The target is a bacterial UPF0033 domain-containing protein, possibly just one domain of it. Its site spans a helix, neighboring strands and an acidic loop, and the binder is a nanobody.

Target sequence: MPEIIEVDLRGVPMPQHLQRATEAVAKANEGNEVVLTTDQEVVIKYVPSAAAKDGLKMRMSMPDEDVWRIKLTLKTDE

Starting nanobody: ELQLVESGGGLVQAGGSLTVSCAASGFTFNTYLIGWSRQAPGKERELVAAIFDDGSIYYADTVKGRFTISRDNAKNTLYLQMNSLKPEDTAMYYCAKTVRRRGRLRIYWGQGTQVTVSG

Here is the predicted structure of the unmutated complex.
């Protein structure tokens, strides 16, 4: 059963914020819907690259002026 | 006093093409990325395309192969060329600039330009 996994990385220091971002991508590869929240540039650049490499569907949005939201899911046939 | 002014939106038939432009003035220099986002009714603003400070380019999966982002640094202008437009591309398109501030990122938005794809 897929779940929505929310990961808030705001204020999380290195290396934990990158470790948690990596784990979040892995959870999306397992079939979960993953929603990352971040304000850190390395994650904003890293996650799109990882999602493309793994063939994940990704949507990046900005719900607030300081906040980035990255939603990851498995690609479906349609 | 950073100002971003979008232009070039309009009505276009499905399968058609359109270019939107963003003129920037008065902006700061700690730019991390500049890009285009769009917002359809009832949805969050989605990042469509961006140019990062190292020159790398991002495109959302829904627009890859159809949209091209480019910039003219001499005119301080950002462009988004949109080809093979679909009704699903209908949205308000926003130019945005993200800058670094004390290890964090801050986003500055323009007023938006409407793109409507009929058909």
């Amino acid at each position: 059963m897929p779940e929505i996994i929310e990961v808030d990385l705001r204020g999380v220091p290195m290396p934990q914020h990158l470790q948690r971002a990596t784990e979040a991508v892995a959870k999306a590869n397992e079939g979960n819907e993953v929603v990352l929240t971040t304000d850190q540039e390395v994650v904003i650049k890293y996650v799109p690259s990882a999602a493309a490499k793994d063939g994940l569907k990704m949507r990046m949005s900005m719900p607030d002026e300081d906040v980035w939201r990255i939603k990851l899911t498995l690609k479906t046939d349609e | 006093e950073l100002q971003l002014v979008e232009s070039g939106g309009g009505l276009v038939q499905a399968g058609g093409s359109l270019t939107v432009s963003c003129a920037a003035s008065g902006f700061t220099f700690n730019t991390y990325l500049i890009g285009w986002s769009r917002q359809a009714p009832g949805k969050e603003r989605e990042l469509v395309a961006a140019i990062f400070d190292d020159g790398s380019i991002y495109y959302a999966d829904t627009v890859k192969g159809r949209f091209t982002i480019s910039r003219d640094n001499a005119k301080n202008t950002l462009y988004l060329q949109m080809n093979s437009l679909k009704p699903e591309d209908t949205a308000m398109y926003y130019c945005a600039k993200t800058v670094r501030r004390r290890g964090r990122l801050r986003i500055y938005w323009g007023q938006g330009t409407q793109v409507t794809v009929s058909g």

Every structure and effect on binding here is a computed estimate, presumably reasonable but never measured. Numbering runs sequentially along each chain, without an antibody scheme.

The target's helix presents Glu41, Ile44, Lys45 and Pro48, its strands Met58, Met60 and Trp68, and its loop Met62 through Val67. All swaps are in the binder, each made on the current lead, initially the starting nanobody.

Round 1 combines L33D in CDR1 with R104G in CDR3. Leu33 rests on the target's Trp68, while Arg104 only grazes its Asp39. The predicted change in binding is a decrease. No reliable pose emerges. Placing a charge against Trp68 may be costly, but the swaps cannot be judged separately.

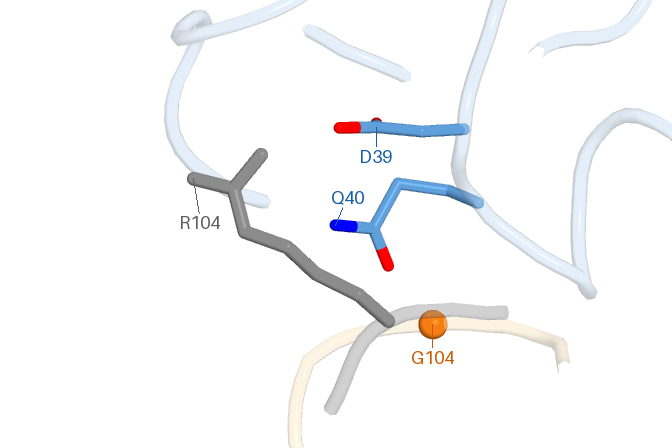
R104G near target Asp39 and Gln40, with the old side chain gray, the new one orange and target residues blue. The close-ups each come from a single predicted structure, whose polar contacts are dashed; the discussion ignores those that don't recur across predictions.

Round 2 pairs Y32W in CDR1 with R106E in CDR3. Tyr32 lies against target Glu41 and hydrogen-bonds to its backbone, and Arg106 forms a salt bridge with target Glu65. Computed against the current lead, the outcome is about flat for binding. Trp32 touches target Glu41, Ile44 and Trp68, while Glu106 merely brushes Asp66 and the binder's Ile107 loses hold of Glu65. Gains and losses may cancel.

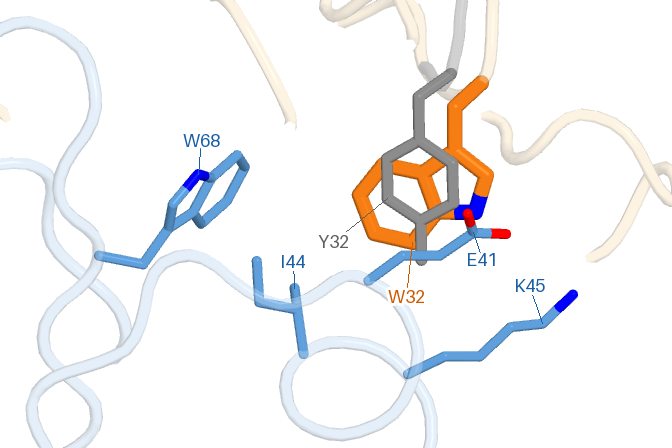
Y32W with target Glu41, Ile44, Lys45 and Trp68.

Round 3 makes D54N in CDR2 and R100H in CDR3. Asp54 and Arg100 form salt bridges with the target's Lys45 and Glu41, respectively. Carrying both swaps, the binder is predicted to bind worse than the current lead. Its placement is uncertain, but removing two charges that complement the helix is a plausible cause.

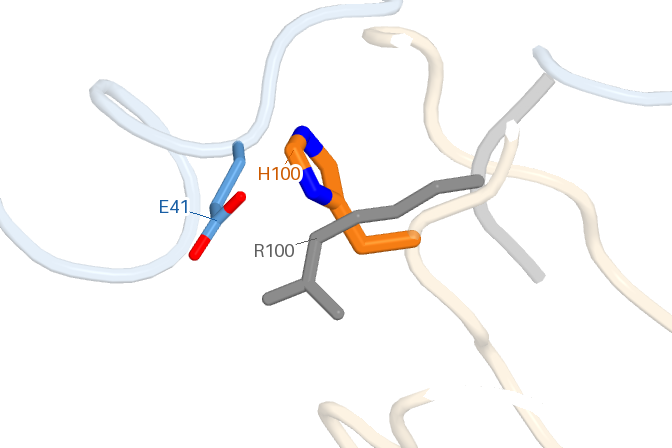
R100H beside target Glu41.

Round 4 brings T98V and I107R, both in CDR3. Thr98 touches target Trp68, and Ile107 sits against target Met62, Glu65 and Trp68, bonding backbone to backbone with Glu65. Of the two, the current lead and the variant, the better predicted binder is the variant, so both swaps carry forward. Val98 stays on Trp68, while Arg107 forms a salt bridge with Glu65 and hydrogen-bonds to the Met62 backbone. A nonpolar group on the ring and a cation at the acidic loop both seem apt, though neither is isolated here.

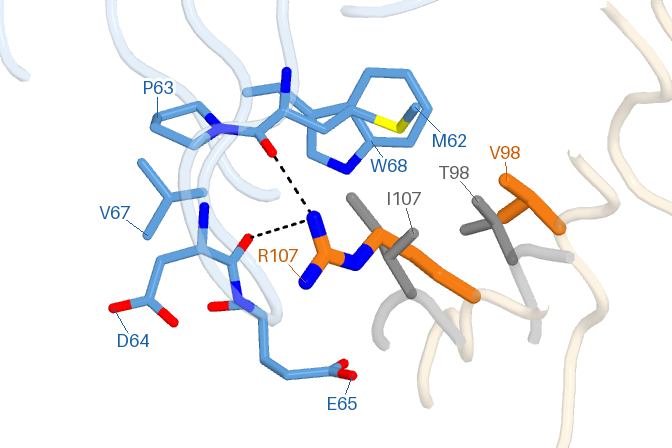
I107R and T98V with target Met62, Asp64, Glu65 and Trp68.

Round 5 is F52Y in CDR2, where Phe52 leans on target Ile44 and Lys45. The swap is worth a look because it improves predicted binding, and it joins the current lead. Tyr52 keeps the Lys45 contact and hydrogen-bonds to the Ile44 backbone, so the added hydroxyl probably anchors CDR2 to the helix. The binder's Arg45 also gains a backbone bond with target Met62.

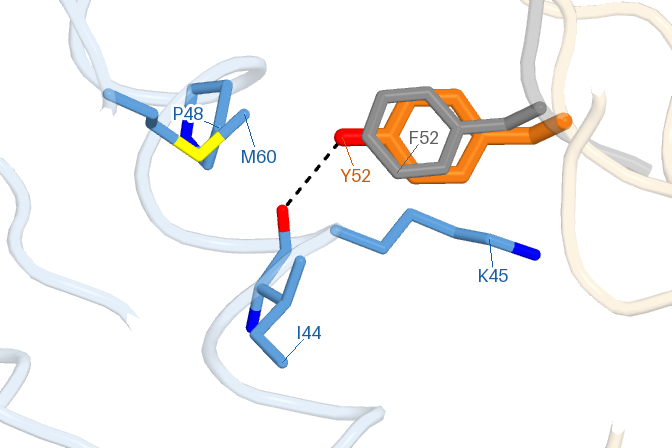
F52Y with target Ile44, Lys45, Pro48 and Met60.

Round 6 couples Y32R with Y59W in CDR2. Tyr32 bonds to the backbone of target Glu41, and Tyr59 scarcely reaches target Met58. The predicted change in binding is essentially none, and neither swap is kept. Arg32 trades the hydrogen bond for a salt bridge with Glu41, perhaps an even exchange, while Trp59 remains peripheral.

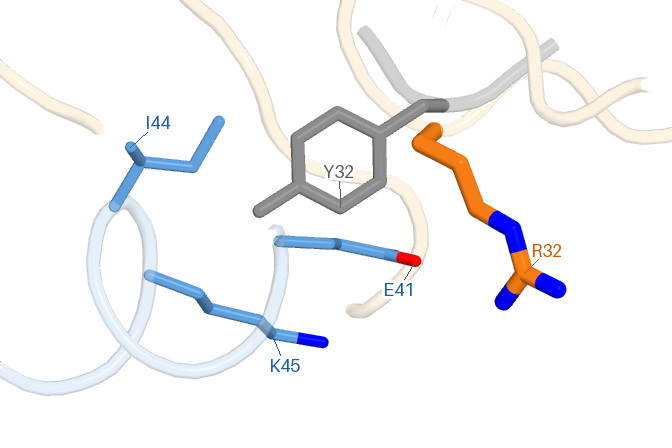
Y32R with target Glu41, Ile44 and Lys45.

Round 7 tries Y52E, replacing the ring that touches target Lys45 and bonds to the Ile44 backbone. Computed against the current lead, the outcome is strongly negative for binding. There is no dependable pose to inspect. Glutamate presumably cannot reproduce the ring's packing or donate its hydrogen bond, even with a lysine nearby to attract it.

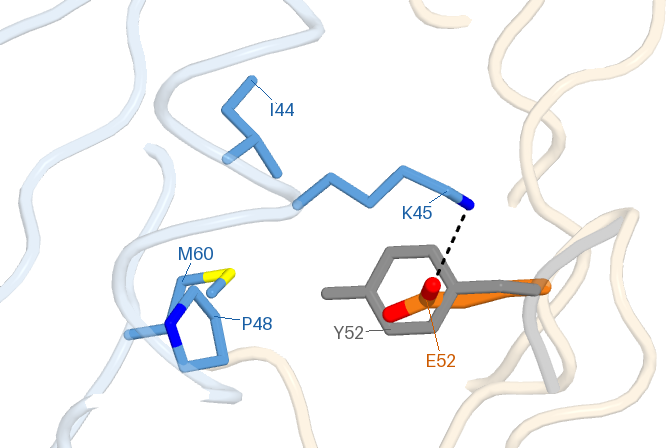
Y52E with target Ile44, Lys45, Pro48 and Met60.

Round 8 takes Y32W alone, at the tyrosine lying against target Glu41. Carrying it, the binder is expected to bind much like the current lead, which stays. Trp32 hydrogen-bonds to Glu41 and reaches target Ile44, suggesting room for a larger ring but little reward for it.

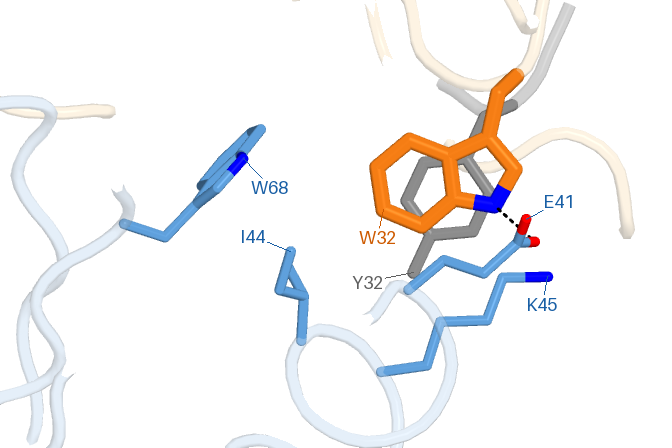
Y32W with target Glu41, Ile44, Lys45 and Trp68.

Round 9 is L33V, at a leucine that now only skims target Trp68. Between the current lead and this variant, the better predicted binder is the lead, by far. The variant cannot be placed with confidence. So faint a contact does not explain the loss; Leu33 may instead support the binder's own loops.

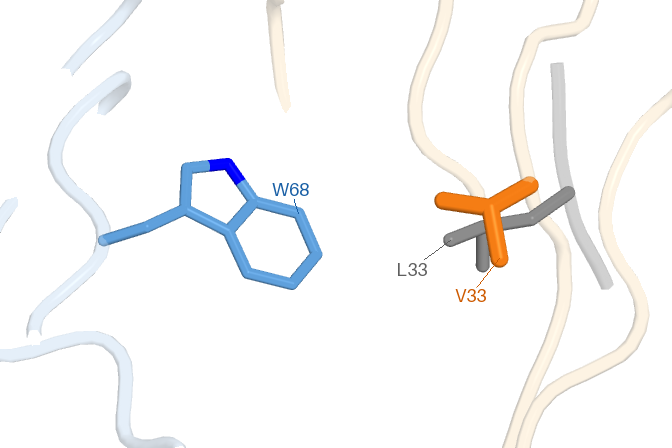
L33V beside target Trp68.

Round 10 makes R107H. Arg107 lies against target Met62, Glu65 and Trp68 and bonds to the backbones of Asp64 and Val67. The swap merits a note because it impairs predicted binding. His107 keeps those packing partners but bonds to the Glu65 backbone instead. Shorter and mostly neutral, it probably grips the acidic loop less well.

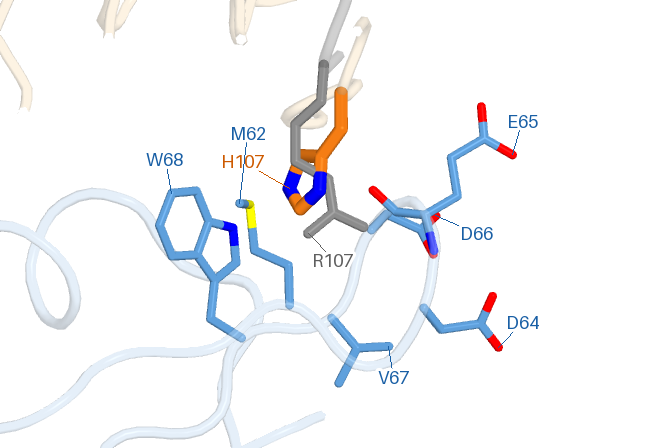
R107H with target Met62, Asp64, Glu65, Val67 and Trp68.

Round 11 tests R106S, where Arg106 now makes only glancing contact with target Glu65 and Asp66. The computed change in binding is negligible, and the current lead stands. Ser106 has no lasting contact with the target, so this side chain seems to contribute little.

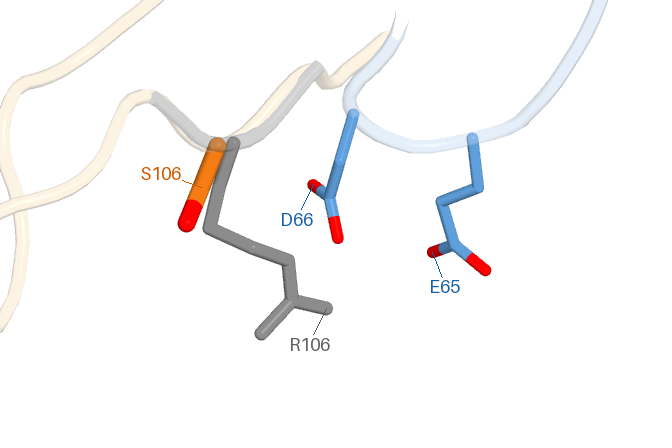
R106S near target Glu65 and Asp66.

Round 12 combines Y32K and Y52W. These tyrosines bond to the target's backbone at Glu41 and Ile44, respectively. Computed against the current lead, the pair is heavily negative for binding. No trustworthy pose results. Both bonds to the helix may be gone, but this round cannot divide the blame.

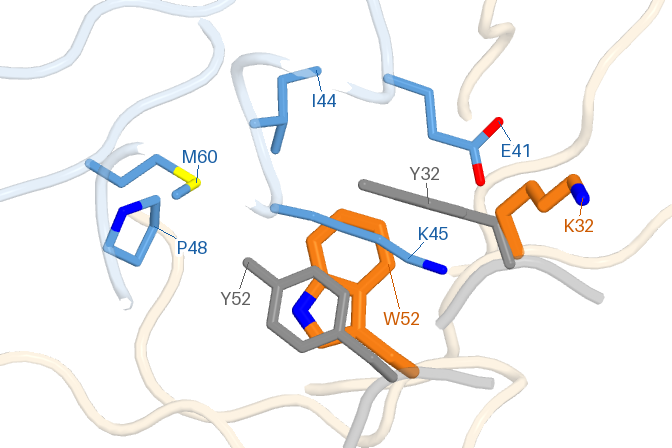
Y52W and Y32K with target Glu41, Ile44, Lys45, Pro48 and Met60.

Round 13 is R107M, replacing the arginine bonded to the backbones of target Asp64 and Val67. With this swap, the binder is predicted to bind far worse than the current lead. Met107 nestles against target Met62, Glu65, Asp66 and Trp68, but hydrogen-bonds only through its backbone. The binder's Tyr58 and Asp61 also lose bonds to target Met60 and Met58. Packing alone apparently cannot replace arginine's polar contacts.

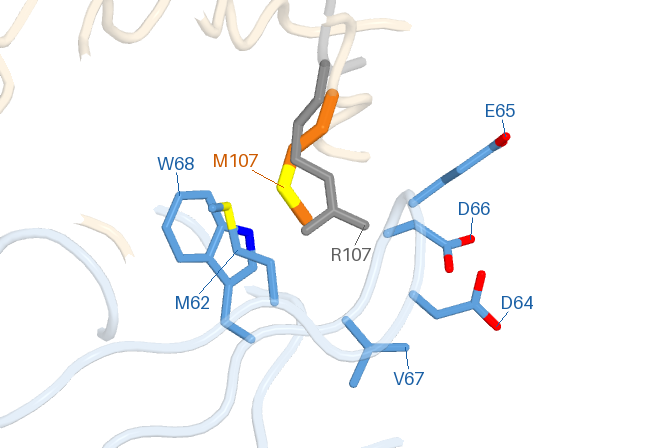
R107M with target Met62, Glu65, Asp66 and Trp68.

Round 14 tries R100K, at the arginine salt-bridged to target Glu41. Of the current lead and the variant, neither is the better predicted binder, so Arg100 stays. Lys100 preserves both the packing and the bridge, suggesting that either cation serves.

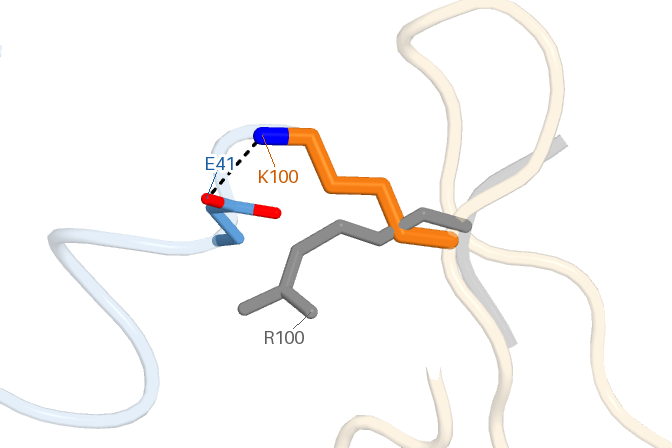
R100K beside target Glu41.

Round 15 takes Y52W alone, at the tyrosine engaging target Ile44 and Lys45. The swap deserves attention because it severely impairs modelled binding. The pose is again unresolved. Tryptophan lacks the hydroxyl and may be too bulky, and this swap could account for round 12 without Y32K.

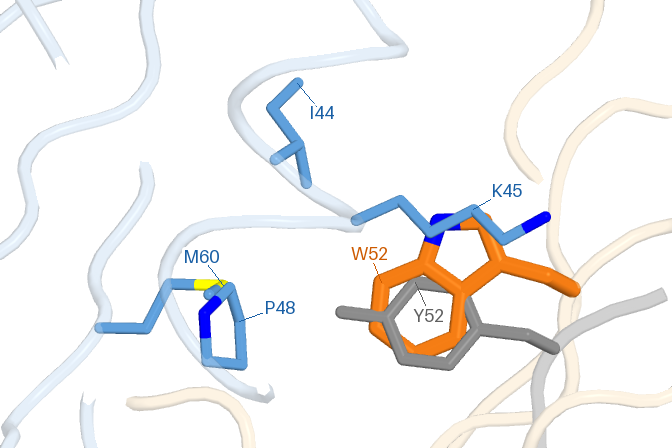
Y52W with target Ile44, Lys45, Pro48 and Met60.

Round 16 makes V98E, where Val98 rests on target Trp68. The expected change in binding is a decrease. Glu98 still touches the ring, but the binder's Tyr58 and Asp61 lose their bonds to target Met60 and Met58. A carboxylate in this nonpolar spot probably pays to shed water and shifts the fit.

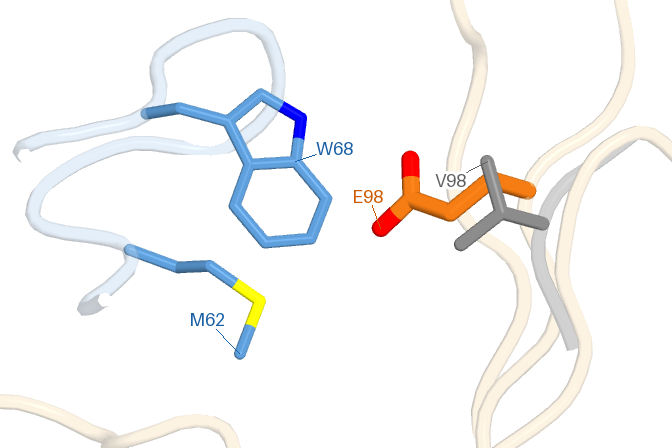
V98E with target Met62 and Trp68.

Round 17 is R107D, reversing the charge that lies against target Met62, Glu65 and Trp68. Computed against the current lead, the result is sharply negative for binding. Asp107 hydrogen-bonds with target Asp66 but sits near its negative charge, and the binder's Tyr52 and Tyr58 lose their bonds to the target backbone. Repulsion likely unsettles the wider interface.

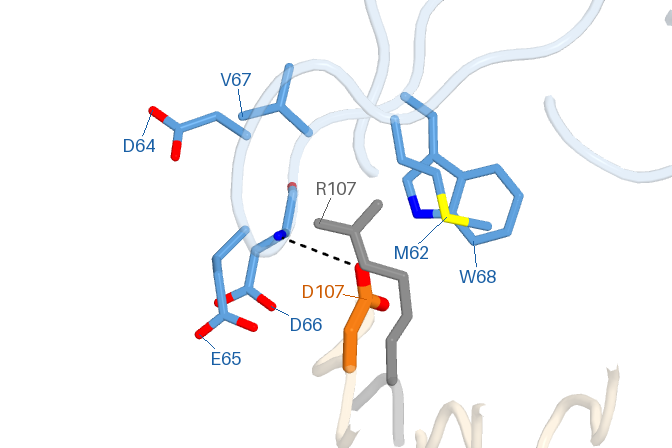
R107D with target Met62, Asp64, Glu65, Asp66 and Trp68.

Round 18 pairs D53G in CDR2 with R104T. In the current lead, Asp53 forms a salt bridge with target Lys45, and Arg104 with target Asp66. Carrying both swaps, the binder is expected to bind much worse. No convincing pose is found. Either missing charge could matter, as could glycine's flexibility.

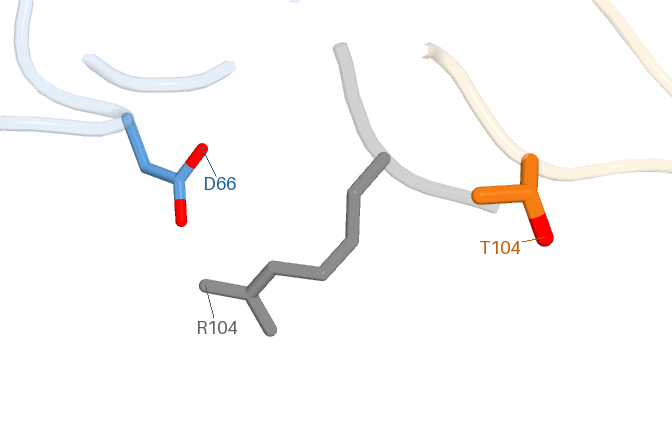
R104T near target Asp66, with the variant laid onto the earlier design's pose.

Round 19 tests Y32F, at the tyrosine that touches target Glu41 and bonds to its backbone. Of the current lead and the variant, the better predicted binder is the variant, and the swap is kept. Phe32 gives up the hydrogen bond and lies across target Glu41, Ile44 and Lys45. Without the hydroxyl, the ring may settle better on their nonpolar portions, in a way the larger tryptophan does not.

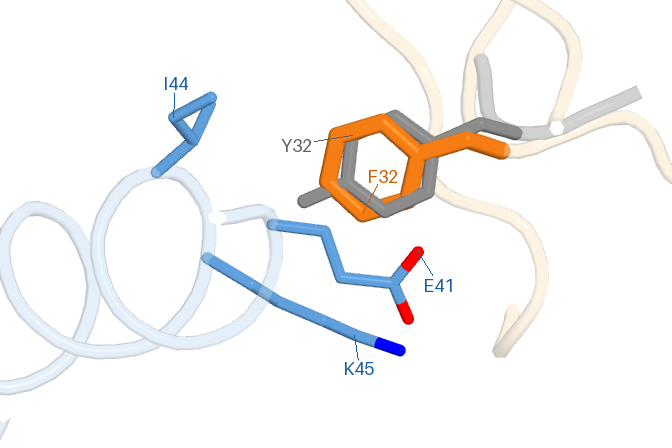
Y32F with target Glu41, Ile44 and Lys45.

The best design overall carries Y32F, F52Y, T98V and I107R. It is predicted to bind far better than the start, with moderate confidence in the modelled interface.

Final nanobody: ELQLVESGGGLVQAGGSLTVSCAASGFTFNTFLIGWSRQAPGKERELVAAIYDDGSIYYADTVKGRFTISRDNAKNTLYLQMNSLKPEDTAMYYCAKVVRRRGRLRRYWGQGTQVTVSG

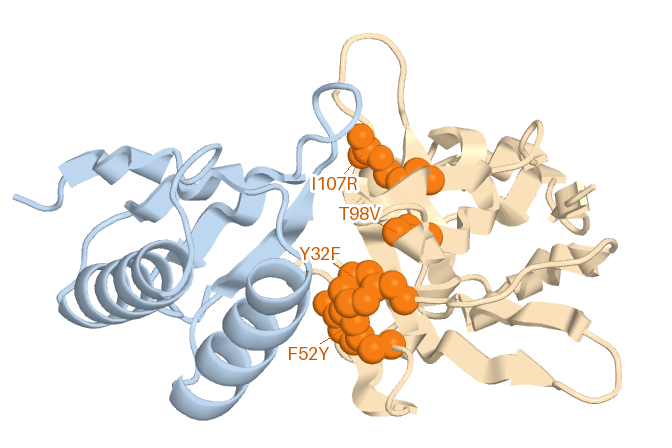
The final complex, with the target pale blue, the binder pale orange and side chains that differ from the start as orange spheres.

At the target's helix, the predictions favor two particular rings on the binder: phenylalanine at 32, an otherwise fairly tolerant position, and tyrosine at 52, bonded to the backbone of target Ile44. Complementary charges flank them, with arginine or lysine at 100 facing target Glu41 and aspartates at 53 and 54 facing Lys45, though the aspartates are only tested alongside other swaps.

Toward the target's Trp68 and acidic loop, the predictions favor a small uncharged residue such as valine at binder position 98, and arginine at 107 to donate hydrogen bonds to the loop backbone. The binder's Arg45, Leu47, Tyr58 and Asp61 hold the target backbone from Met58 to Met62, and several poorer variants lose part of that grip. Position 106 appears forgiving. The predictions argue against acids at 52, 98 or 107, tryptophan at 52, histidine or methionine at 107, and replacing Leu33, however slight its contact looks.